Biochemist: A lysine sits on a strand beside an acidic loop in our target, a HEPN domain-containing protein from Thermocladium. The binder facing it is a nanobody, numbered sequentially rather than by an antibody scheme.

Target: MVRCELEYVNAVRSKIGFDVPPIEEEGTMDEENCFAYAGIYLLGDIYVVYMKDEERVCIEEASTIDEAREVAKRFVKSIC

Starting binder: EVQLVESGGGLVQAGGSLRLSCVASGIKRFRFEHAWYRQPPGNERDWVATIVGSSTAYADSVKGRFTVSRDNAKNTLYLQMNSLEPEDTATYYCWDWNRRIWGQGTLVTVSS

Structure prediction before any mutation:
Amino acid sequence: MVRCELEYVNAVRSKIGFDVPPIEEEGTMDEENCFAYAGIYLLGDIYVVYMKDEERVCIEEASTIDEAREVAKRFVKSIC
Amino acid sequence: EVQLVESGGGLVQAGGSLRLSCVASGIKRFRFEHAWYRQPPGNERDWVATIVGSSTAYADSVKGRFTVSRDNAKNTLYLQMNSLEPEDTATYYCWDWNRRIWGQGTLVTVSS
């Protein structure tokens, strides 16, 4: 389930840590072209897909890396 | 090279107000996700506020007193701080979530 409430997003990021890099990422933050980004993080036994465009940042949890990849790819494709 | 520079800190009495600015240079657009953090003396950095698009979020300790805003034309992030308390004393940092860079910080001291 996709959650885009910024207070929820910040709570999840606090558990991950702001200096922790994603294990995989997709899309671009290229200011000249389409702007959509997804990063996959591991939090305990759960994959967290962190997704953003210019207007919002959202999180979706996934049970497997393949599910997380699909979520990330779908998000970026829907914008770019 | 992208740089963030905070300003507007200083000494203020409890109950007073300050407005902090964070100016970004070396970028084309300043519309992505940005945040304010603060580091009280002898403590770790704590999250204060975040802005992305038109959405904002605040730490419970500053809700109703602080307002984050952004002027994309000026590449500037603002933090309006009202009803300041001694517990708000800290070095305030702006943070760019997209580029993962910090500013140098600006010191805010709130006296009783």

Structural biologist: The structures and binding effects here are all computed predictions, not measurements.

Biochemist: Binder Arg31, in CDR1, forms a salt bridge with target Glu55. Would asparagine in its place hurt binding?

Structural biologist: No, no real effect is predicted, so the parent sequence stays. Asn31 only grazes target Glu54, suggesting the bridge is dispensable.

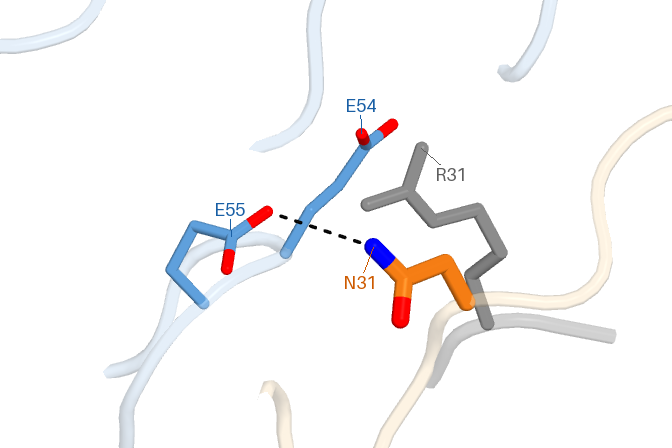
Asparagine (orange) in place of Arg31 (gray), with target Glu54 and Glu55 (blue). Here and below, any dashes link polar atoms that lie close in one sampled model; the text follows the consensus of the predictions, so the two can differ.

Biochemist: Give me a call on glutamine in place of Ser55, which brushes target Leu6 from CDR2: keep, cut, or indifferent?

Structural biologist: Indifferent; predicted binding is flat, and serine stays. Glutamine rests against Leu6, but two hydrogen bonds disappear elsewhere, perhaps cancelling that gain.

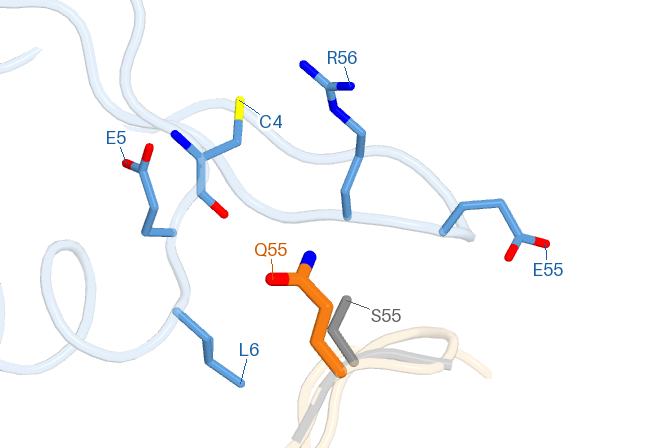
Glutamine in place of Ser55, with target Leu6 and Glu55.

Biochemist: Binder Thr50 meets target Leu6 and hydrogen-bonds to Asn10. Does isoleucine in its place push affinity up or down?

Structural biologist: Neither, by prediction, so threonine stays. Isoleucine keeps the packing without the hydrogen bond, which seems inessential.

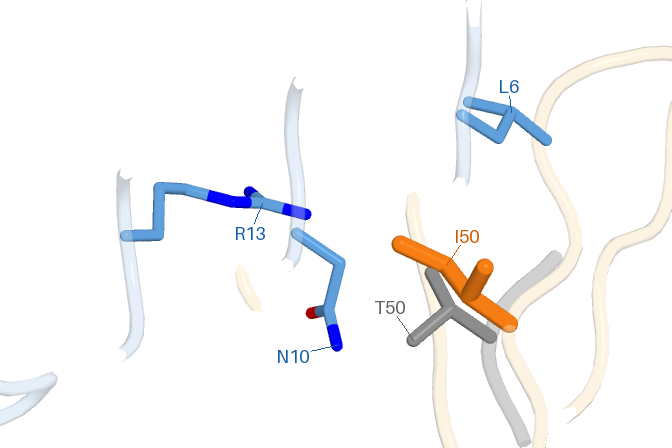
Isoleucine in place of Thr50, with target Leu6 and Asn10.

Biochemist: Consider tyrosine in place of both Arg29 and Val52, leucine in place of Glu33, and aspartate in place of Asn98. On the target, Arg29 contacts Glu31 and Glu54; Val52 meets Leu6 and Arg56; Glu33 bonds to Arg13, Tyr50 and Lys52; Asn98 meets Met29 and Lys52. Is the effect positive, negative, or null?

Structural biologist: Strongly positive for predicted affinity; this becomes the parent sequence. The pose shifts. Binder Tyr52 lies against target Lys52, Glu55, Arg56 and Val57, hydrogen-bonding to Asp53's backbone. Binder Asp98 forms a salt bridge with target Lys52 and a hydrogen bond with Tyr50. Our Leu33 makes only faint contacts, and Tyr29 nothing steady. Aromatic packing and a relocated charge partner may suit the lysine, but no change is isolated.

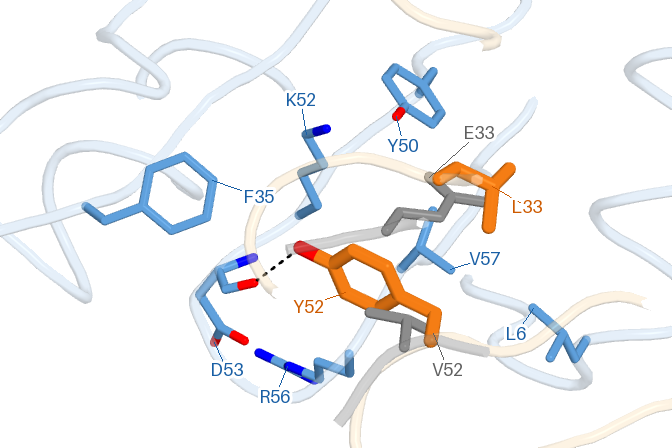
Tyrosine in place of Val52 and leucine in place of Glu33, with target Tyr50, Lys52 and Asp53.

Biochemist: Asp98, in CDR3, now contacts target Met29, Tyr50 and Lys52. Is glutamate in its place predicted to bind better?

Structural biologist: No, predicted worse. It retains those partners and adds target Tyr37, so the contacts don't explain the loss. Perhaps the longer chain fits less comfortably.

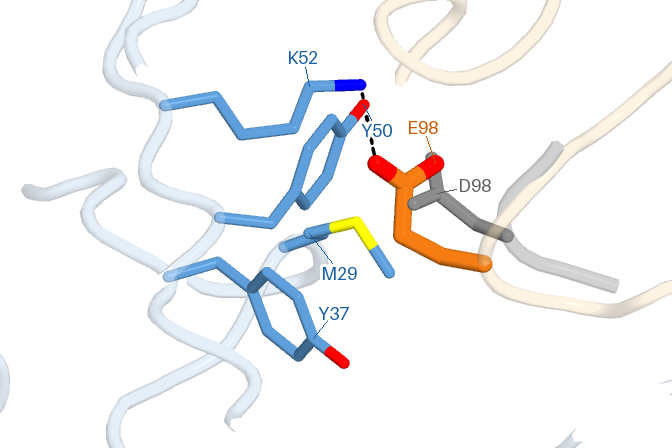
Glutamate in place of Asp98, with target Tyr37, Tyr50 and Lys52.

Biochemist: Take phenylalanine in place of both Leu33 and Tyr52, glutamine in place of Ser54, and histidine in place of Arg100. Ser54 grazes target Glu55; Arg100 rests against target Asp19 and Pro21. A better or worse binder?

Structural biologist: Far worse, as modelled. Both phenylalanines reach target Leu6, but Phe52 cannot make tyrosine's hydrogen bond, Gln54 lacks a steady partner, and His100 makes only glancing contacts. Any could contribute.

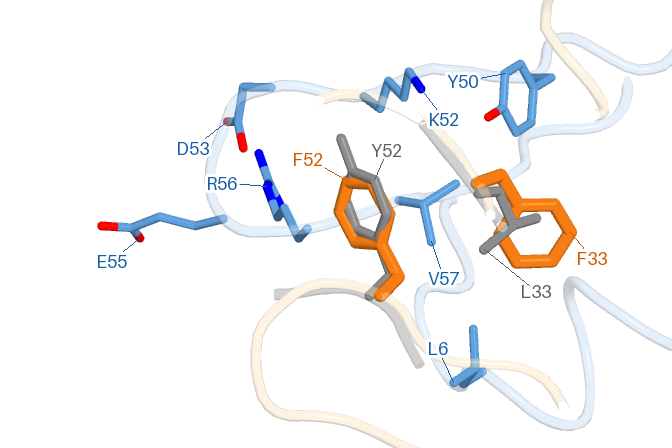
Phenylalanine in place of Tyr52 and Leu33, with target Leu6, Lys52 and Asp53.

Biochemist: Binder Arg31 now contacts target Glu31, Phe35, Lys52 and Glu54; Trp97 meets target Val9, Arg13, Tyr41 and Tyr50. Would histidine in place of Arg31, valine in place of Tyr52 and phenylalanine in place of Trp97 hurt?

Structural biologist: Yes, they're predicted to hurt. The salt bridge to target Glu54 goes, as do hydrogen bonds to Asp53 and Tyr41, plausibly a shared cost.

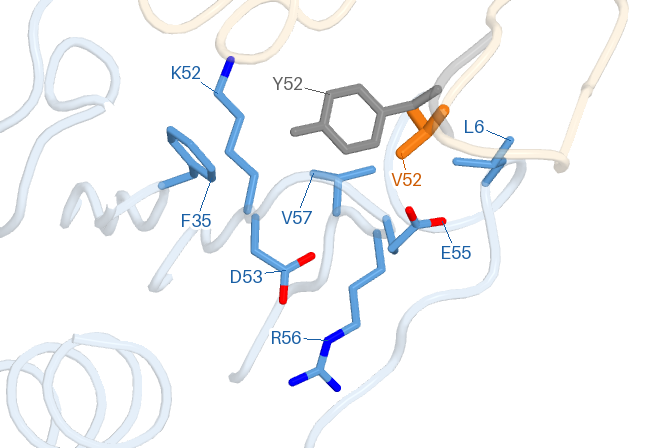
Valine in place of Tyr52, with target Leu6, Arg56 and Val57.

Biochemist: Next come tryptophan in place of Phe30, phenylalanine in place of Leu33, alanine in place of Thr56, and asparagine in place of Asp98. Phe30 meets target Glu54, while Leu33 and Thr56 brush target Leu6. Keep, cut, or indifferent?

Structural biologist: Cut; predicted binding worsens sharply. Trp30 finds no steady partner, and neutral Asn98 hydrogen-bonds to target Lys52 without the salt bridge, one possible cause among several.

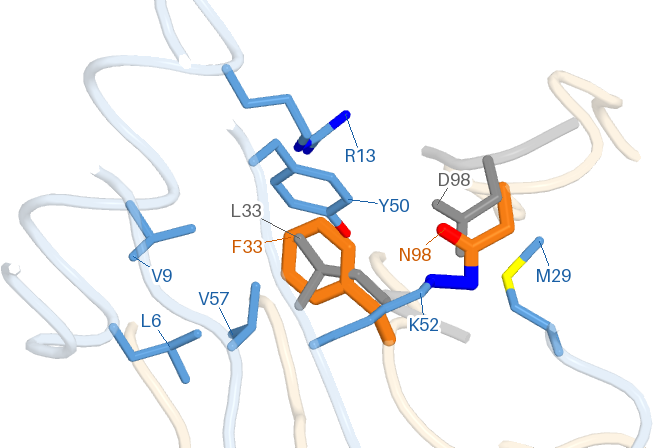
Asparagine in place of Asp98 and phenylalanine in place of Leu33, with target Tyr50 and Lys52.

Biochemist: Does affinity go up or down with glycine in place of Arg31, isoleucine in place of Leu33, and aspartate in place of Tyr52? All three currently border target Lys52.

Structural biologist: Far down, by prediction, with no reliable pose. Aspartate might be unwelcome beside the target's acidic loop, but there are no contacts to judge from.

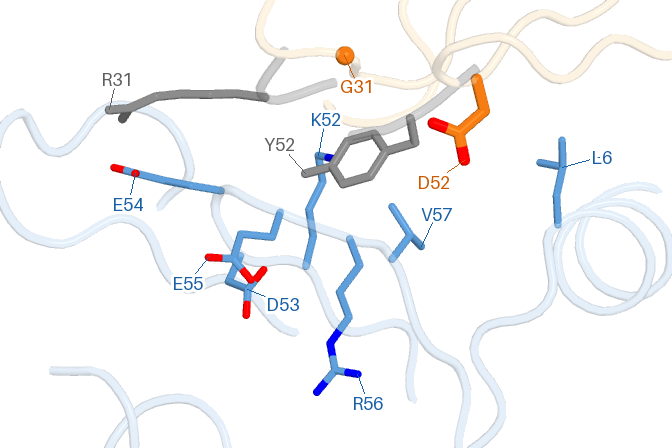
Aspartate in place of Tyr52 and glycine in place of Arg31, with target Asp53, Glu54 and Glu55.

Biochemist: What about phenylalanine in place of Tyr52, tryptophan in place of Asp98, and asparagine in place of Arg99? The first two engage target Lys52; Arg99 has no steady partner. Positive, negative, or null?

Structural biologist: Strongly negative in the prediction, which cannot place this candidate confidently. Losing both hydroxyl and charge near the lysine may be responsible.

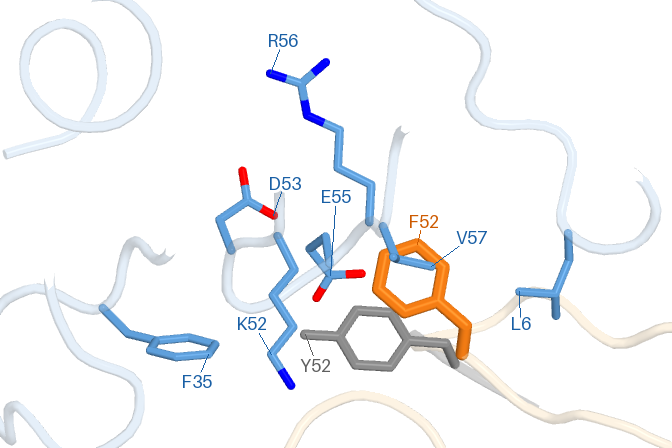
Phenylalanine in place of Tyr52, laid onto the parent's pose, with target Lys52 and Asp53.

Biochemist: Binder Phe32 grazes target Lys52. Is a candidate with glycine in place of Phe32, valine in place of Tyr52, and tyrosine in place of Trp97 predicted better?

Structural biologist: No, predicted far worse. Gly32 brushes target Met29 and Phe35, and Tyr97 hydrogen-bonds to target Asn10. Val52 retains only target Arg56, so lost packing is a plausible cause.

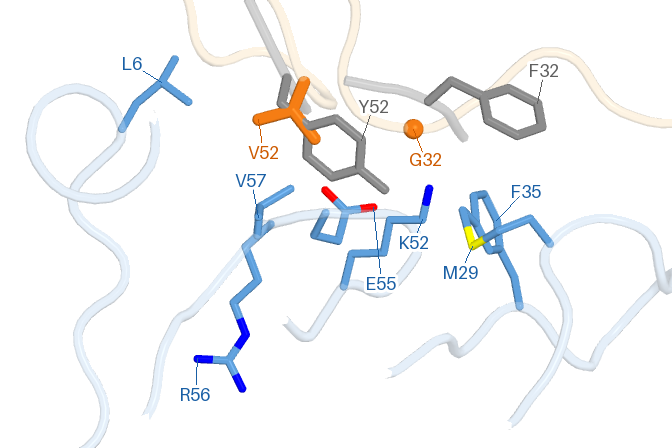
Valine in place of Tyr52 and glycine in place of Phe32, with target Met29, Phe35 and Arg56.

Biochemist: Assess tyrosine in place of both Phe32 and Ala57, phenylalanine in place of Ile51, and methionine in place of Thr56. Ala57 sits against target Leu6 and Glu7; Ile51 and Thr56 skim that leucine. Better or worse?

Structural biologist: A far worse binder is expected, and its pose is uncertain. Every side chain grows, so crowding is possible.

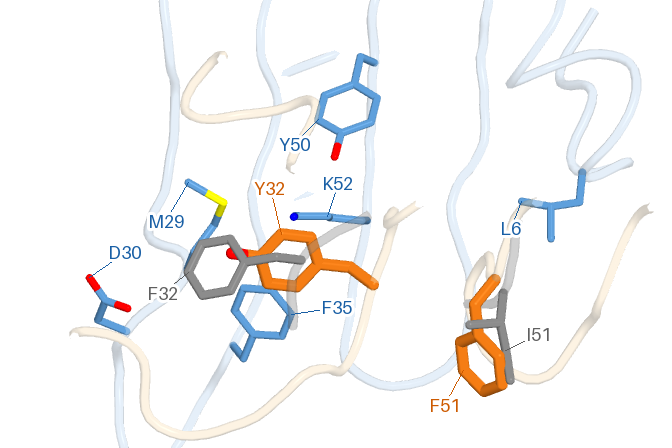
Tyrosine in place of Phe32 and phenylalanine in place of Ile51, laid onto the parent's pose, with target Leu6 and Lys52.

Biochemist: Would tyrosine in place of Trp97 hurt by itself? The tryptophan hydrogen-bonds to target Tyr41 and lies against Val9, Arg13 and Tyr50.

Structural biologist: No, it's predicted to help greatly, and this becomes the parent sequence. Tyr97 keeps the packing and backbone hydrogen bond with target Arg13, while touching and hydrogen-bonding to Asn10. Binder Thr50 also settles against that asparagine. The hydroxyl-bearing ring probably suits this polar helix face.

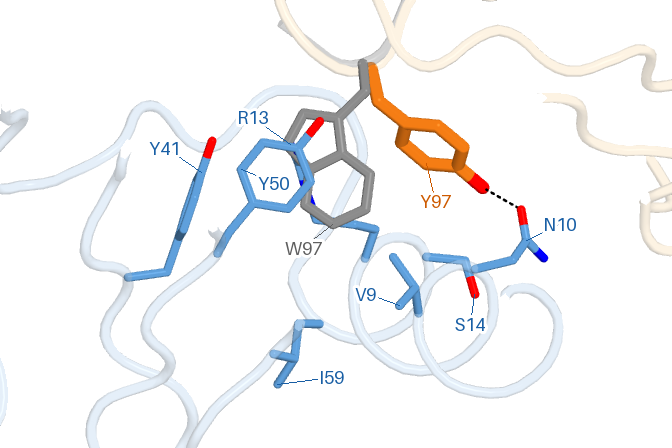
Tyrosine in place of Trp97, with target Asn10, Arg13 and Tyr41.

Biochemist: Now threonine in place of Leu33, phenylalanine in place of Gly53, serine in place of Ala57, and tyrosine in place of Trp95. The originals respectively touch target Tyr50, Glu55 faintly, Leu6 with Glu7, and Phe18. Keep, cut, or indifferent?

Structural biologist: Cut; modelled binding falls steeply, with no dependable pose. Making three hydrophobic contacts more polar could matter, as could losing glycine's flexibility.

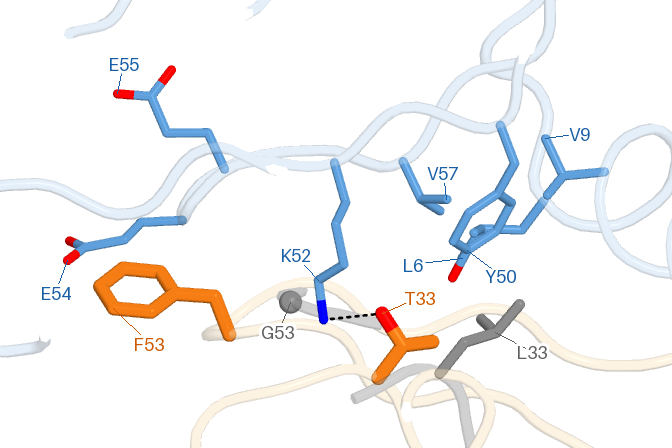
Threonine in place of Leu33 and phenylalanine in place of Gly53, with target Tyr50 and Glu55.

Biochemist: Take asparagine in place of Arg31, glycine in place of Phe32, and tyrosine in place of His34. Arg31 contacts target Met29, Glu31, Phe35, Lys52 and Glu54; Phe32 meets target Met29; His34 has no steady partner. Up or down?

Structural biologist: Predicted affinity goes up, making this the parent sequence. Asn31 loses the salt bridge to target Glu54 but keeps the other partners. Gly32 grazes target Lys52, Tyr34 makes no steady contact, and binder Tyr29 now engages target Asp30 and Glu31. CDR1 may settle better, though the credit belongs to the set.

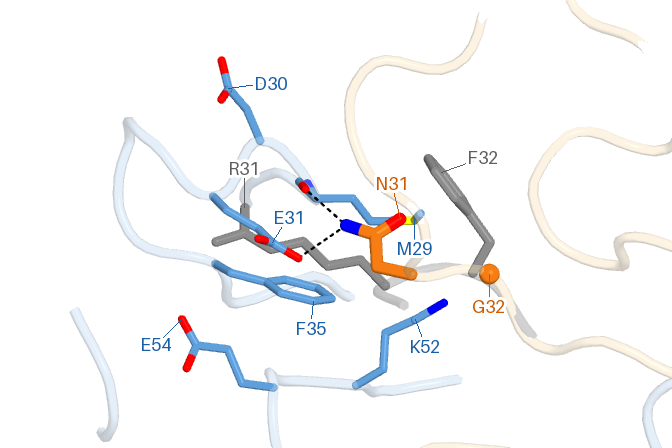
Asparagine in place of Arg31 and glycine in place of Phe32, with target Met29, Glu31 and Phe35.

Biochemist: Tyr97 holds target Asn10 and Arg13. Is valine in its place positive, negative, or null?

Structural biologist: Strongly negative, as computed. Valine keeps only the packing against Arg13, probably lacking the reach and polarity for Asn10.

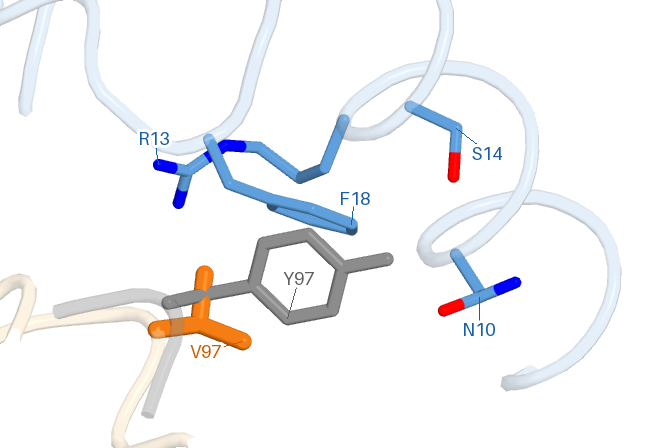
Valine in place of Tyr97, with target Asn10 and Arg13.

Biochemist: Consider leucine in place of both Gly32 and Arg100, alanine in place of Ser55, and arginine in place of Asp98. Gly32 and Asp98 adjoin target Lys52, Arg100 meets target Asp19 and Pro21, and Ser55 brushes target Leu6. Predicted better?

Structural biologist: No, predicted far worse, without a trustworthy pose. Arg98 could repel the lysine, although the other changes cloud that inference.

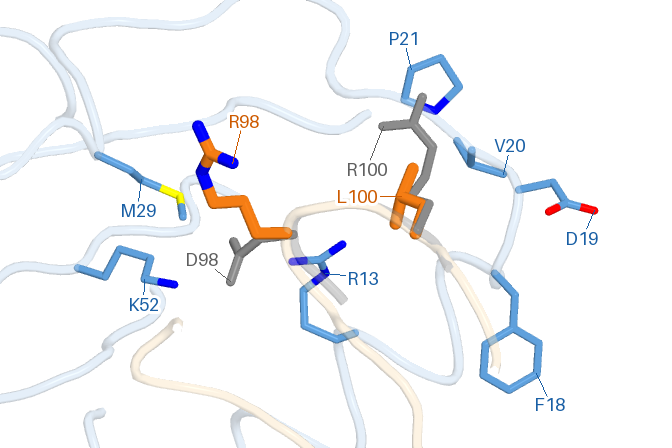
Arginine in place of Asp98 and leucine in place of Arg100, laid onto the parent's pose, with target Asp19, Pro21 and Lys52.

Biochemist: Binder Tyr52 lies along the target's turn from Lys52 to Val57. Does valine in its place, alone, make a better or worse binder?

Structural biologist: Far worse, by prediction. Valine meets only target Leu6 and Val57, the hydrogen bond to Asp53 vanishes, and CDR1 loses contacts too. It seems too small to span the turn.

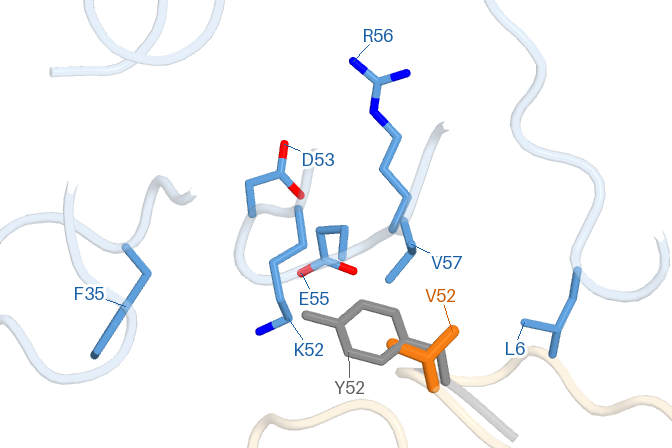
Valine in place of Tyr52, with target Leu6, Asp53 and Val57.

Biochemist: Would arginine in place of Asn31, valine in place of Tyr52, glutamine in place of Ser55, and phenylalanine in place of Tyr97 hurt? The originals' target partners include Glu31, Asp53, Leu6 and Asn10, respectively.

Structural biologist: Yes, they're predicted to hurt badly. Arg31 pairs with target Glu54 and Gln55 bonds to target Glu55's backbone, but these apparently cannot offset losses that include both tyrosines' hydrogen bonds.

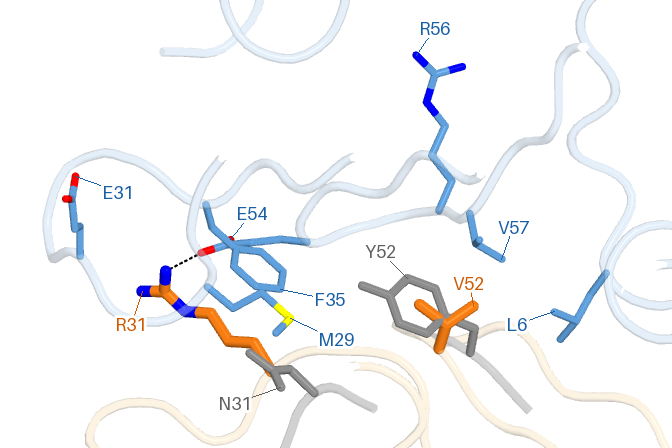
Valine in place of Tyr52 and arginine in place of Asn31, with target Phe35, Glu54 and Arg56.

Biochemist: Which candidate is best overall?

Structural biologist: The one carrying Tyr29, Asn31, Gly32, Leu33, Tyr34, Tyr52, Tyr97 and Asp98. It is predicted to bind far better than the start, with a confidently modelled interface.

Its sequence: EVQLVESGGGLVQAGGSLRLSCVASGIKYFNGLYAWYRQPPGNERDWVATIYGSSTAYADSVKGRFTVSRDNAKNTLYLQMNSLEPEDTATYYCWDYDRRIWGQGTLVTVSS

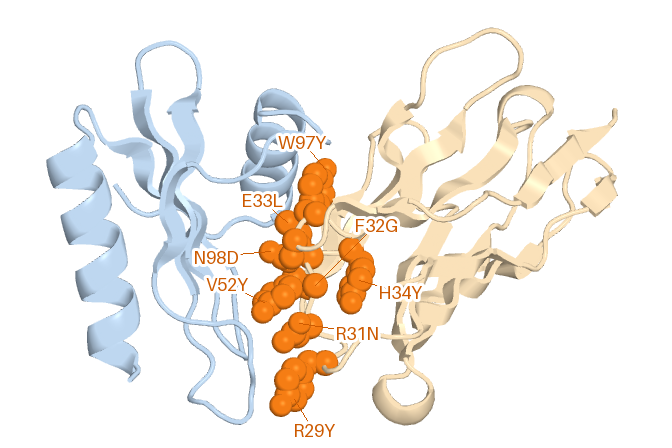
The final complex, with target pale blue, binder pale orange, and changed side chains as orange spheres.

Biochemist: So what does this target want?

Structural biologist: The predictions most clearly favor two binder tyrosines: Tyr52 across the turn beside target Lys52, and Tyr97 against target Asn10 and Arg13. They also favor a short acid at binder position 98 to pair with that lysine. Asn31, Gly32 and Tyr34 are supported only as a group, and Tyr29 and Leu33 are never isolated.

They argue against valine at binder position 52 or 97, and glutamate at 98. Less certainly, because those changes come in combinations, they disfavor removing the charge at 98 or adding bulk at 51, 56 and 57, beside target Leu6.